Editing a nanobody against a DUF2187 family protein

Target, a DUF2187 family protein from Lactobacillales: MKIEFITQTPFGTIISLDDFAPDSKVIGAYITVDGKTLHQIKGIAVELRTEILVNKTDKLIEGQEVKFLQVA

Starting nanobody, numbered sequentially along the chain: DVQLVESGGGLVQPGGSLRLSCAASESGFSRYVTAWYRQGPGEQRELVAVIASSGSTRYADSVKGRFTISRDNAKNMVYLLMSNLRPEDTAVYYCNRSSLGPWGQGTQVTVSS

This is the structural model for those sequences.
């Protein structure tokens, strides 16, 4: 799935995806766009499971392919 | 920025059907994740249905099997087909691509005898 929009907020960066996040628990899990750098999911829009919250310092851009990683 | 306009609401009897439309000012907008929300009298706004860019859909349990979200990219439209309507479906309906807004004026759906 790909990033459609990035919205900066005072409490973090909201990543709007083009599809639904996995049905499994995702808060505290990670995403990656390069298979190397991990970005922790800090929150998810509970009902609209296409929006996730990451840290302001995470460097993500529109159009990047995102992979969800399980918590190890 | 892009504005979404809801239409197609009205007064309908229980068991009836209604199709709501979500139009955007910019071409290609219907290709994005789009969601329908509703807010009944004295209630909080709640998610009703979502269509992902892939075409995958999700529905609130309260409307599953009765409502269908769809898109027509050629017309830059997203629709909500509501069937077997009940009085509890009475609300102002909004479409949006984000949980944060901005929100349009909405379209009133009233289900009453």
């Amino acid at each position: 799935m790909k990033i459609e929009f990035i919205t900066q907020t005072p409490f973090g960066t909201i990543i709007s995806l083009d599809d639904f996040a996995p049905d499994s628990k995702v808060i505290g899990a990670y995403i990656t766009v390069d298979g190397k750098t991990l970005h922790q999911i800090k929150g998810i829009a509970v009902e609209l499971r296409t929006e996730i919250l990451v840290n302001k310092t995470d460097k993500l851009i529109e159009g990047q392919e995102v992979k969800f990683l399980q918590v190890a | 920025d892009v504005q979404l306009v809801e239409s197609g609401g009205g007064l309908v009897q229980p068991g009836g059907s209604l199709r709501l439309s979500c139009a955007a000012s910019e071409s290609g907008f219907s290709r994005y994740v789009t969601a329908w929300y509703r807010q009944g009298p004295g209630e909080q706004r709640e998610l009703v249905a979502v269509i992902a860019s892939s075409g995958s859909t999700r529905y609130a349990d309260s409307v599953k099997g009765r409502f269908t979200i769809s898109r027509d990219n050629a017309k830059n439209m997203v629709y909500l087909l509501m069937s077997n309507l009940r009085p509890e479906d009475t609300a102002v309906y909004y479409c949006n691509r984000s949980s944060l807004g901005p929100w349009g004026q909405g379209t009133q759906v009233t289900v009453s005898s």

All structures and binding outcomes here are computed, and none has been tested by experiment.

Trial 1. What comes of Y32F in the binder's CDR1 and R97T in CDR3? Prediction: The score is about level with that of the starting design, which remains the incumbent. F32 keeps the packing on target E4 and adds target F5, while T97 gives up F5 and only grazes target E51. The gain and loss may offset each other.

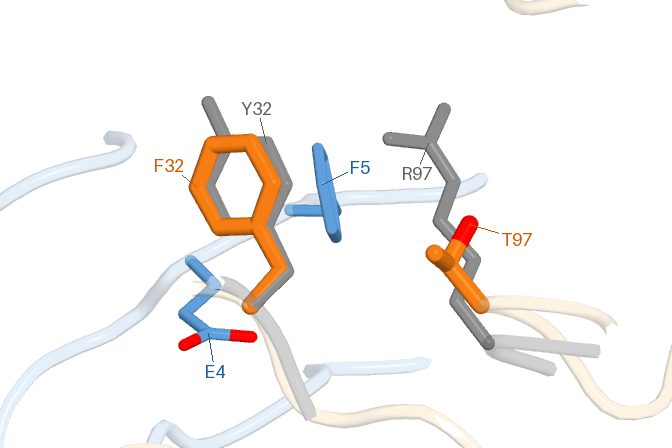
Y32F and R97T beside target E4 and F5, with old side chains gray, new ones orange and target residues blue. Dashes in these pictures mark polar contacts in a single prediction; a bond that most other predictions lack is treated as absent in the text.

Trial 2. How do A52K and S53R in CDR2 fare with S98E in CDR3? Prediction: Binding is predicted to be far weaker, and no reliable complex emerges. In the incumbent, A52 packs on target D19 and F20, S53 hydrogen-bonds to target E4 and D18, and S98 to target E51. Long side chains may crowd the first two sites, and E98 may repel E51, but the effects cannot be separated.

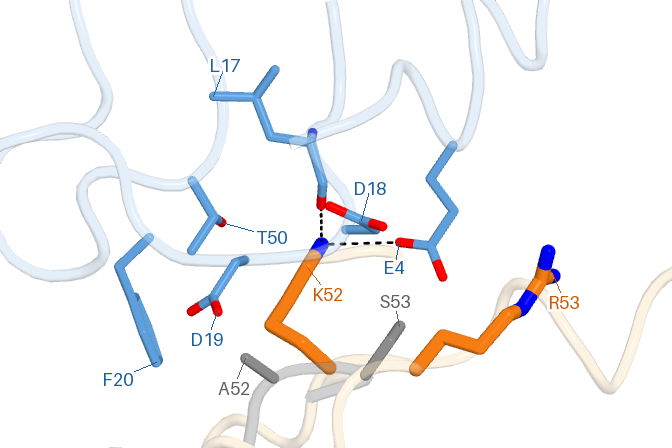
A52K and S53R near target E4, D18, D19 and F20.

Trial 3. What follows from A35W in CDR1 and R97V in CDR3? Prediction: The pair is far inferior by the score, with no dependable binding pose. A35 lies at the edge of contact with target L48, where tryptophan may not fit. Valine also replaces the arginine that packs on target F5.

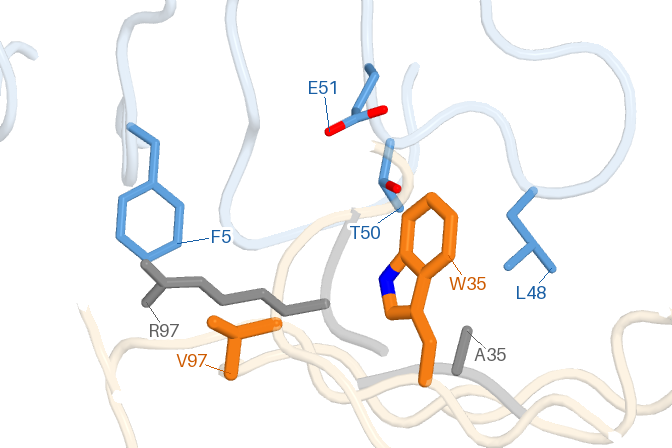
A35W and R97V with target F5, L48, T50 and E51.

Trial 4. What does S99T do in CDR3? Prediction: Predicted binding is essentially unchanged, so the incumbent stays. Threonine retains a hydroxyl and a hydrogen bond to target E51. It loses the backbone hydrogen bond to that residue but packs on target L48, apparently an even trade.

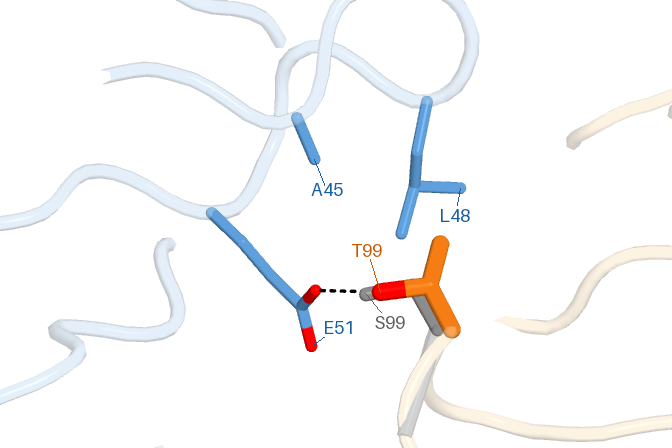
S99T among target A45, L48 and E51.

Trial 5. What about V33R in CDR1 with A52F and R58K in CDR2? Prediction: Predicted binding is much weaker, and the binder cannot be placed with confidence. The incumbent's V33 nestles against target E4, D18 and T50, A52 against target D19 and F20, and R58 forms a salt bridge with target D23. Enlarging two small contact residues is a plausible cause, though no edit is isolated.

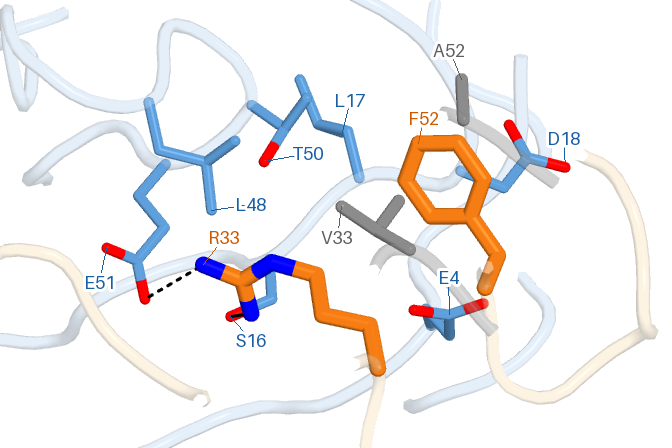
V33R and A52F near target E4, D18 and T50.

Trial 6. What is the effect of S98R in CDR3? Prediction: It is far superior by the score and becomes the incumbent. Serine's hydrogen bond to target E51 gives way to arginine packing on target F5. A long side chain can cover an aromatic ring as serine cannot, and positive charge may suit this acidic surface, although no new salt bridge appears.

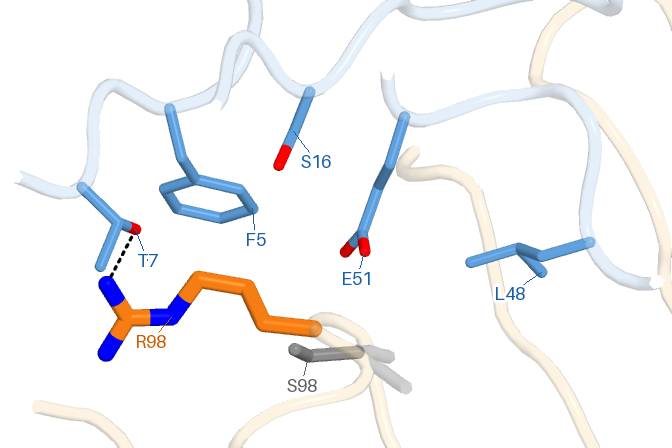
S98R with target F5, T7 and E51.

Trial 7. How does the design respond to S56N in CDR2 and R97Q in CDR3? Prediction: Predicted binding is stronger, and both edits are carried forward. N56 keeps the packing on target F20, and its amide adds a hydrogen bond to target D19. Q97 only brushes target F5 and E51, perhaps at little cost now that binder R98 covers F5. The credit belongs to the pair.

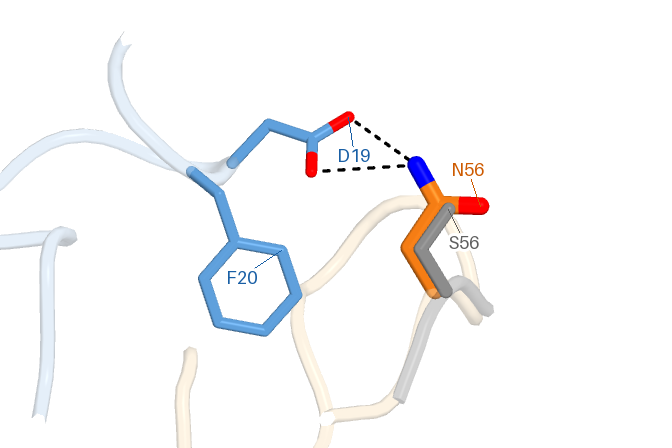
S56N beside target D19 and F20.

Trial 8. What happens with V33T in CDR1? Prediction: This edit is inferior by the score and is dropped. Threonine keeps the backbone hydrogen bond to target E4 and adds bonds to E4 and the target L17 backbone. It still packs on target T50, but no longer on E4 or D18. Nearby, binder S54 gains contacts while A52 loses target D19. The extra hydrogen bonds bring no net benefit, possibly because burying a hydroxyl has its own cost.

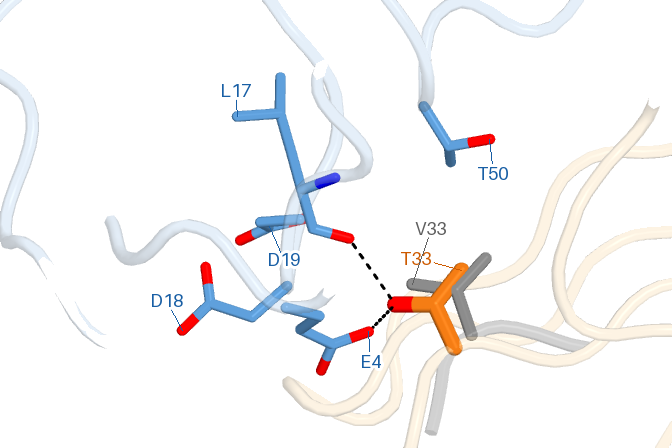
V33T with target E4, L17, D18 and T50.

Trial 9. Where do S54T and T57I in CDR2, with R98T in CDR3, leave the design? Prediction: Predicted binding is weaker, and the incumbent stands. T54 keeps the hydrogen bond to target D19, packs on D18 and D19, and adds a backbone bond to D18. Position 57 stays on the fringe of target F20. T98 gives up target F5, the likeliest cost given trial 6, and binder L47 also loses target L48.

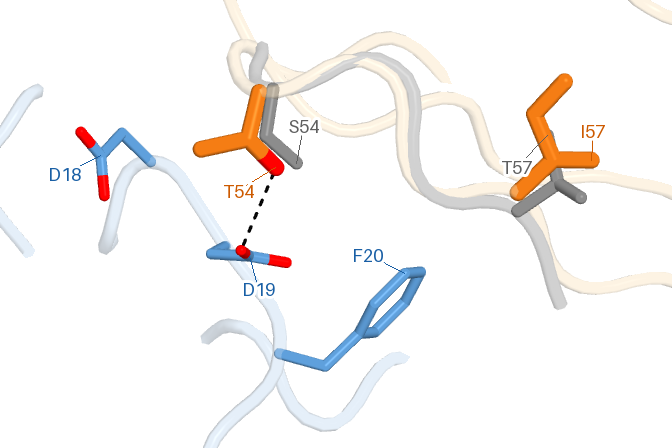
S54T and T57I along target D18, D19 and F20.

Trial 10. What results from R31P and V33A in CDR1 plus R58G in CDR2? Prediction: By the score, the combination is far inferior. Position 31 has little contact to lose, but A33 keeps only its backbone bond to target E4, and G58 forfeits both the packing on target F20 and the salt bridge to target D23. Binder L47 and A52 lose packing too. The smaller side chains probably leave too much of the surface uncovered.

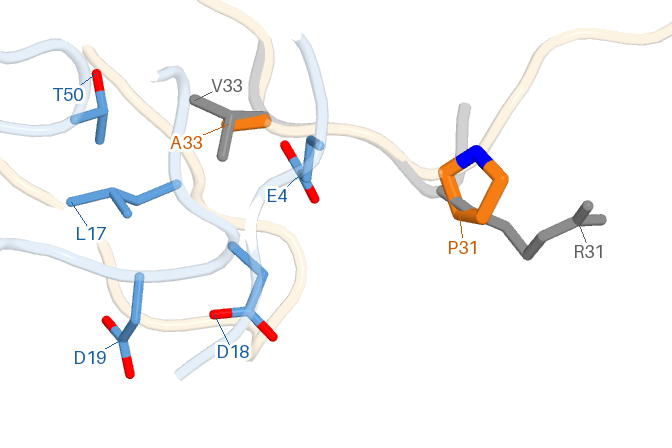
V33A and R31P near target E4, D18 and T50.

Trial 11. How does L100Y fare in CDR3? Prediction: Predicted binding comes out weaker, so the edit is set aside. Leucine packs on target I14; tyrosine keeps that contact and adds packing and a hydrogen bond to target T7. These contacts do not explain the decline.

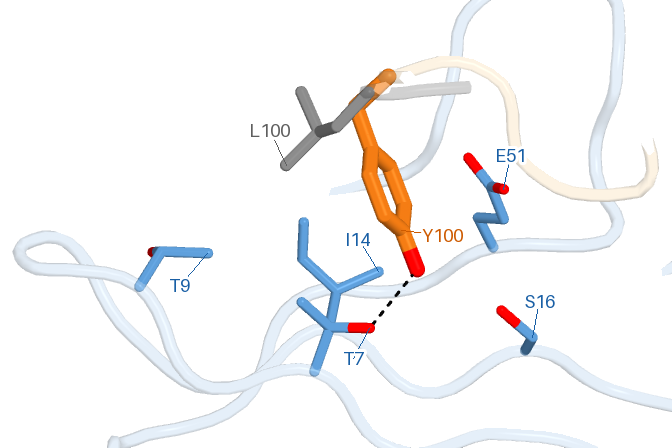
L100Y with target T7, T9 and I14.

Trial 12. What if S54T in CDR2 is combined with S99T and L100Y in CDR3? Prediction: The trio is superior by the score and forms the new incumbent. T54 and T99 preserve the serines' hydrogen bonds, to target D19 and E51 respectively, and add packing on those residues. Y100 now spreads over target T7, T9, F11 and I14. Since neither S99T nor L100Y helps alone, the gain may depend on the combination, perhaps through how the ring is seated. S54T is never tested by itself.

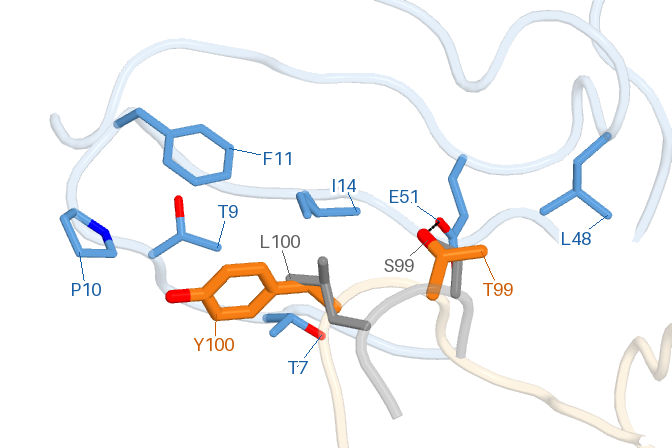
L100Y and S99T with target T7, T9, F11, I14 and E51.

Trial 13. What do V33I in CDR1 and R98K in CDR3 produce? Prediction: Predicted binding is weaker, and neither edit is kept. I33 holds on to target E4 and T50 but loses D18, which binder T54 picks up. K98 packs on target F5 as arginine does. Isoleucine may fit less well, or lysine may be a poor substitute for the flat guanidinium group; this trial cannot say which.

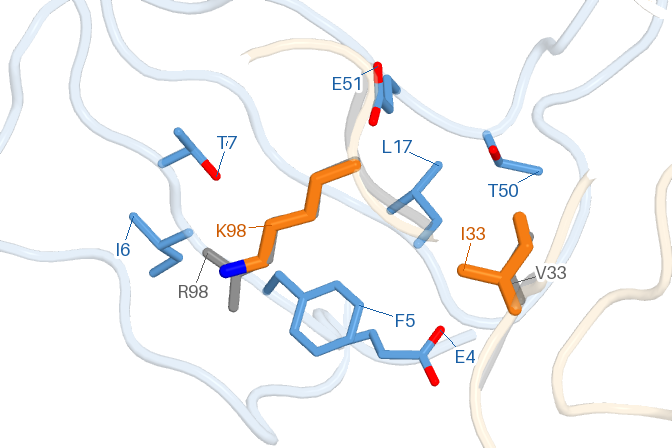
V33I and R98K with target E4, F5 and T50.

Trial 14. What does V33T do in the current incumbent's CDR1? Prediction: The score hardly moves, and valine stays. Threonine again bonds to target E4 and the L17 backbone while losing packing on D18. Binder T54 gains contact with D18, and Y100 with target P10, which may compensate. Together with trial 8, this suggests the hydroxyl's cost depends on its surroundings.

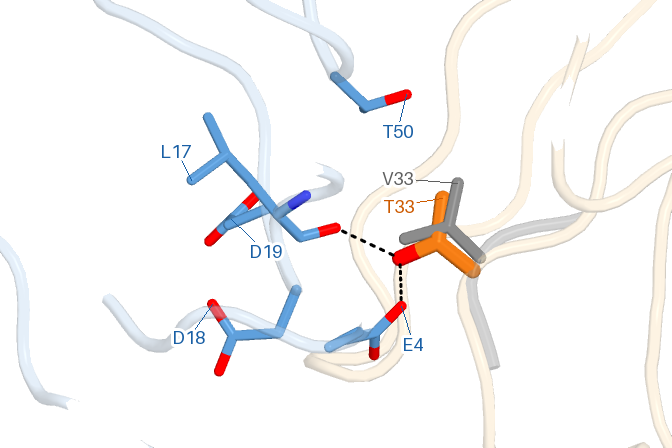
V33T beside target E4, L17, D18 and T50.

Trial 15. How do R58G in CDR2 and T99F and Y100F in CDR3 work out? Prediction: Predicted binding is far weaker, and the incumbent is retained. G58 loses the salt bridge to target D23 and most contact with target F20. F99 has no hydroxyl and keeps only the backbone bond to target E51. F100 packs on target F11 and I14 but leaves T7 and T9. All three sites lose contacts, so each may contribute.

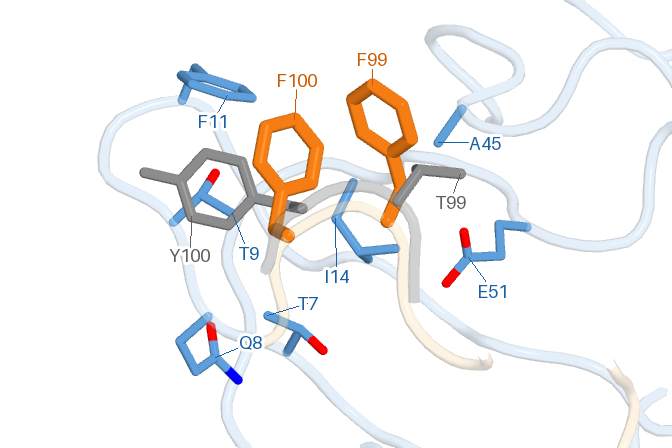
Y100F and T99F near target T7, T9, F11, I14 and E51.

Trial 16. What is the result of Y32H in CDR1? Prediction: It roughly ties with the incumbent by the score and is not adopted. Histidine packs on target E4 and F5 just as tyrosine does, suggesting that the ring matters more here than the hydroxyl.

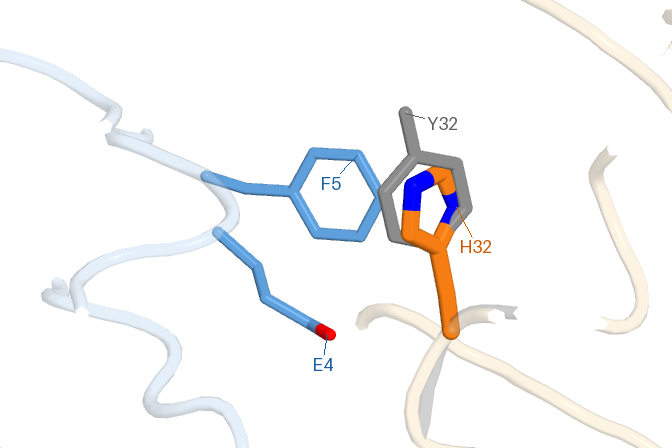
Y32H against target E4 and F5.

Trial 17. What does R58K bring to CDR2? Prediction: Predicted binding is about the same, and arginine stays. Lysine still packs on target F20 and still lies near the like charge of target R49. It exchanges the salt bridge to target D23 for a hydrogen bond to the target E47 backbone, so that particular bridge seems replaceable.

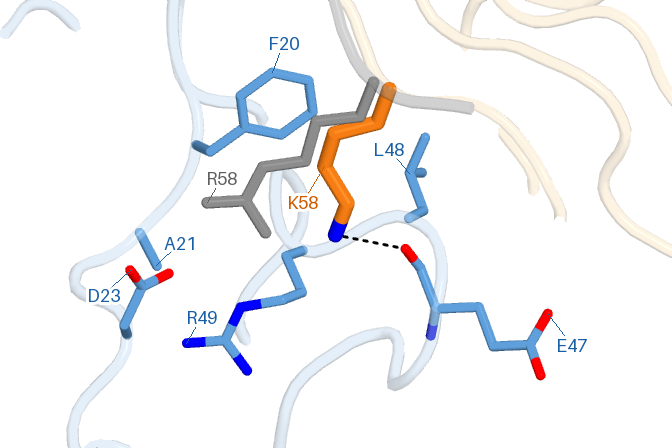
R58K with target F20, D23, E47 and R49.

Trial 18. What comes of V33L in CDR1, T57K in CDR2 and T99N in CDR3? Prediction: The set is far inferior by the score and is discarded. L33 loses packing on target D18, and K57 remains peripheral. N99 loses the hydrogen bonds and packing to target E51, while binder Y100 leaves target T9 and F11 and hydrogen-bonds to T7. A loosened CDR3 is a plausible cause, though position 33 may contribute.

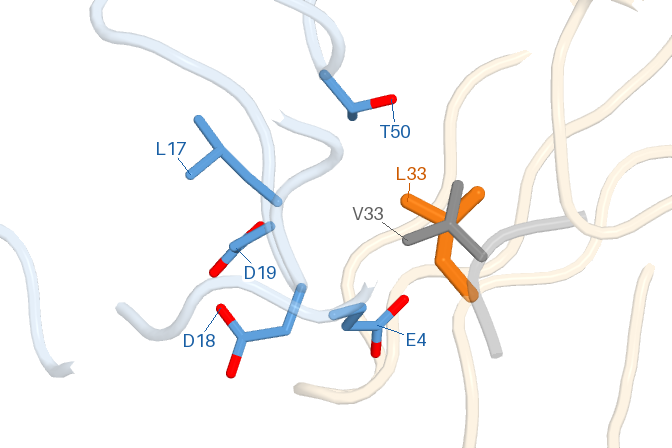
V33L near target E4, D18 and T50.

The best design overall is the incumbent from trial 12, carrying S54T, S56N, R97Q, S98R, S99T and L100Y. It is far superior to the start by the score, and its interface is predicted with confidence.

Final sequence: DVQLVESGGGLVQPGGSLRLSCAASESGFSRYVTAWYRQGPGEQRELVAVIASTGNTRYADSVKGRFTISRDNAKNMVYLLMSNLRPEDTAVYYCNQRTYGPWGQGTQVTVSS

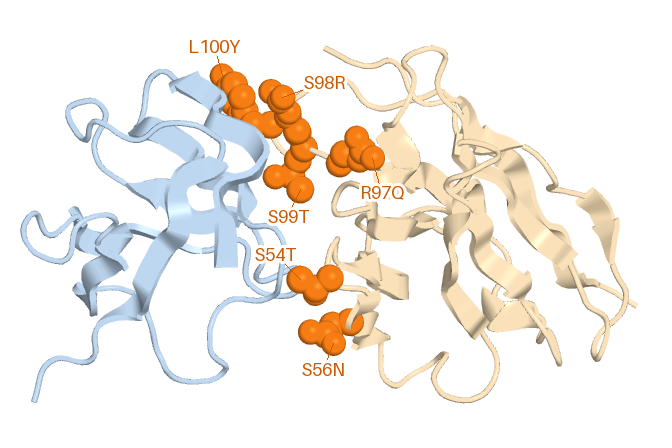
The final complex, with the target pale blue, the binder pale orange and side chains that differ from the start as orange spheres.

What does this target want from a binder? In CDR3, the predictions favor arginine at 98 to cover target F5, the clearest single gain. They also favor a small hydroxyl residue at 99 for target E51, and tyrosine at 100 across target T7, T9, F11 and I14, though tyrosine succeeds only alongside T54 and T99.

In CDR1, they favor a ring at 32 against target E4 and F5, and valine at 33, which no replacement betters. In CDR2, they favor a small residue at 52 and compact polar ones at 53, 54 and 56 to hydrogen-bond with target E4, D18 and D19. Arginine or lysine suits 58, packing on target F20. Binder L47 and V50, never edited, supply hydrophobic packing on target L48.

The predictions argue against bulky residues at 33, 35, 52 and 53, glycine at 58, shortening 98 and removing the hydroxyl at 99, although these warnings come mostly from combined edits. An added hydrogen bond does not by itself ensure stronger predicted binding.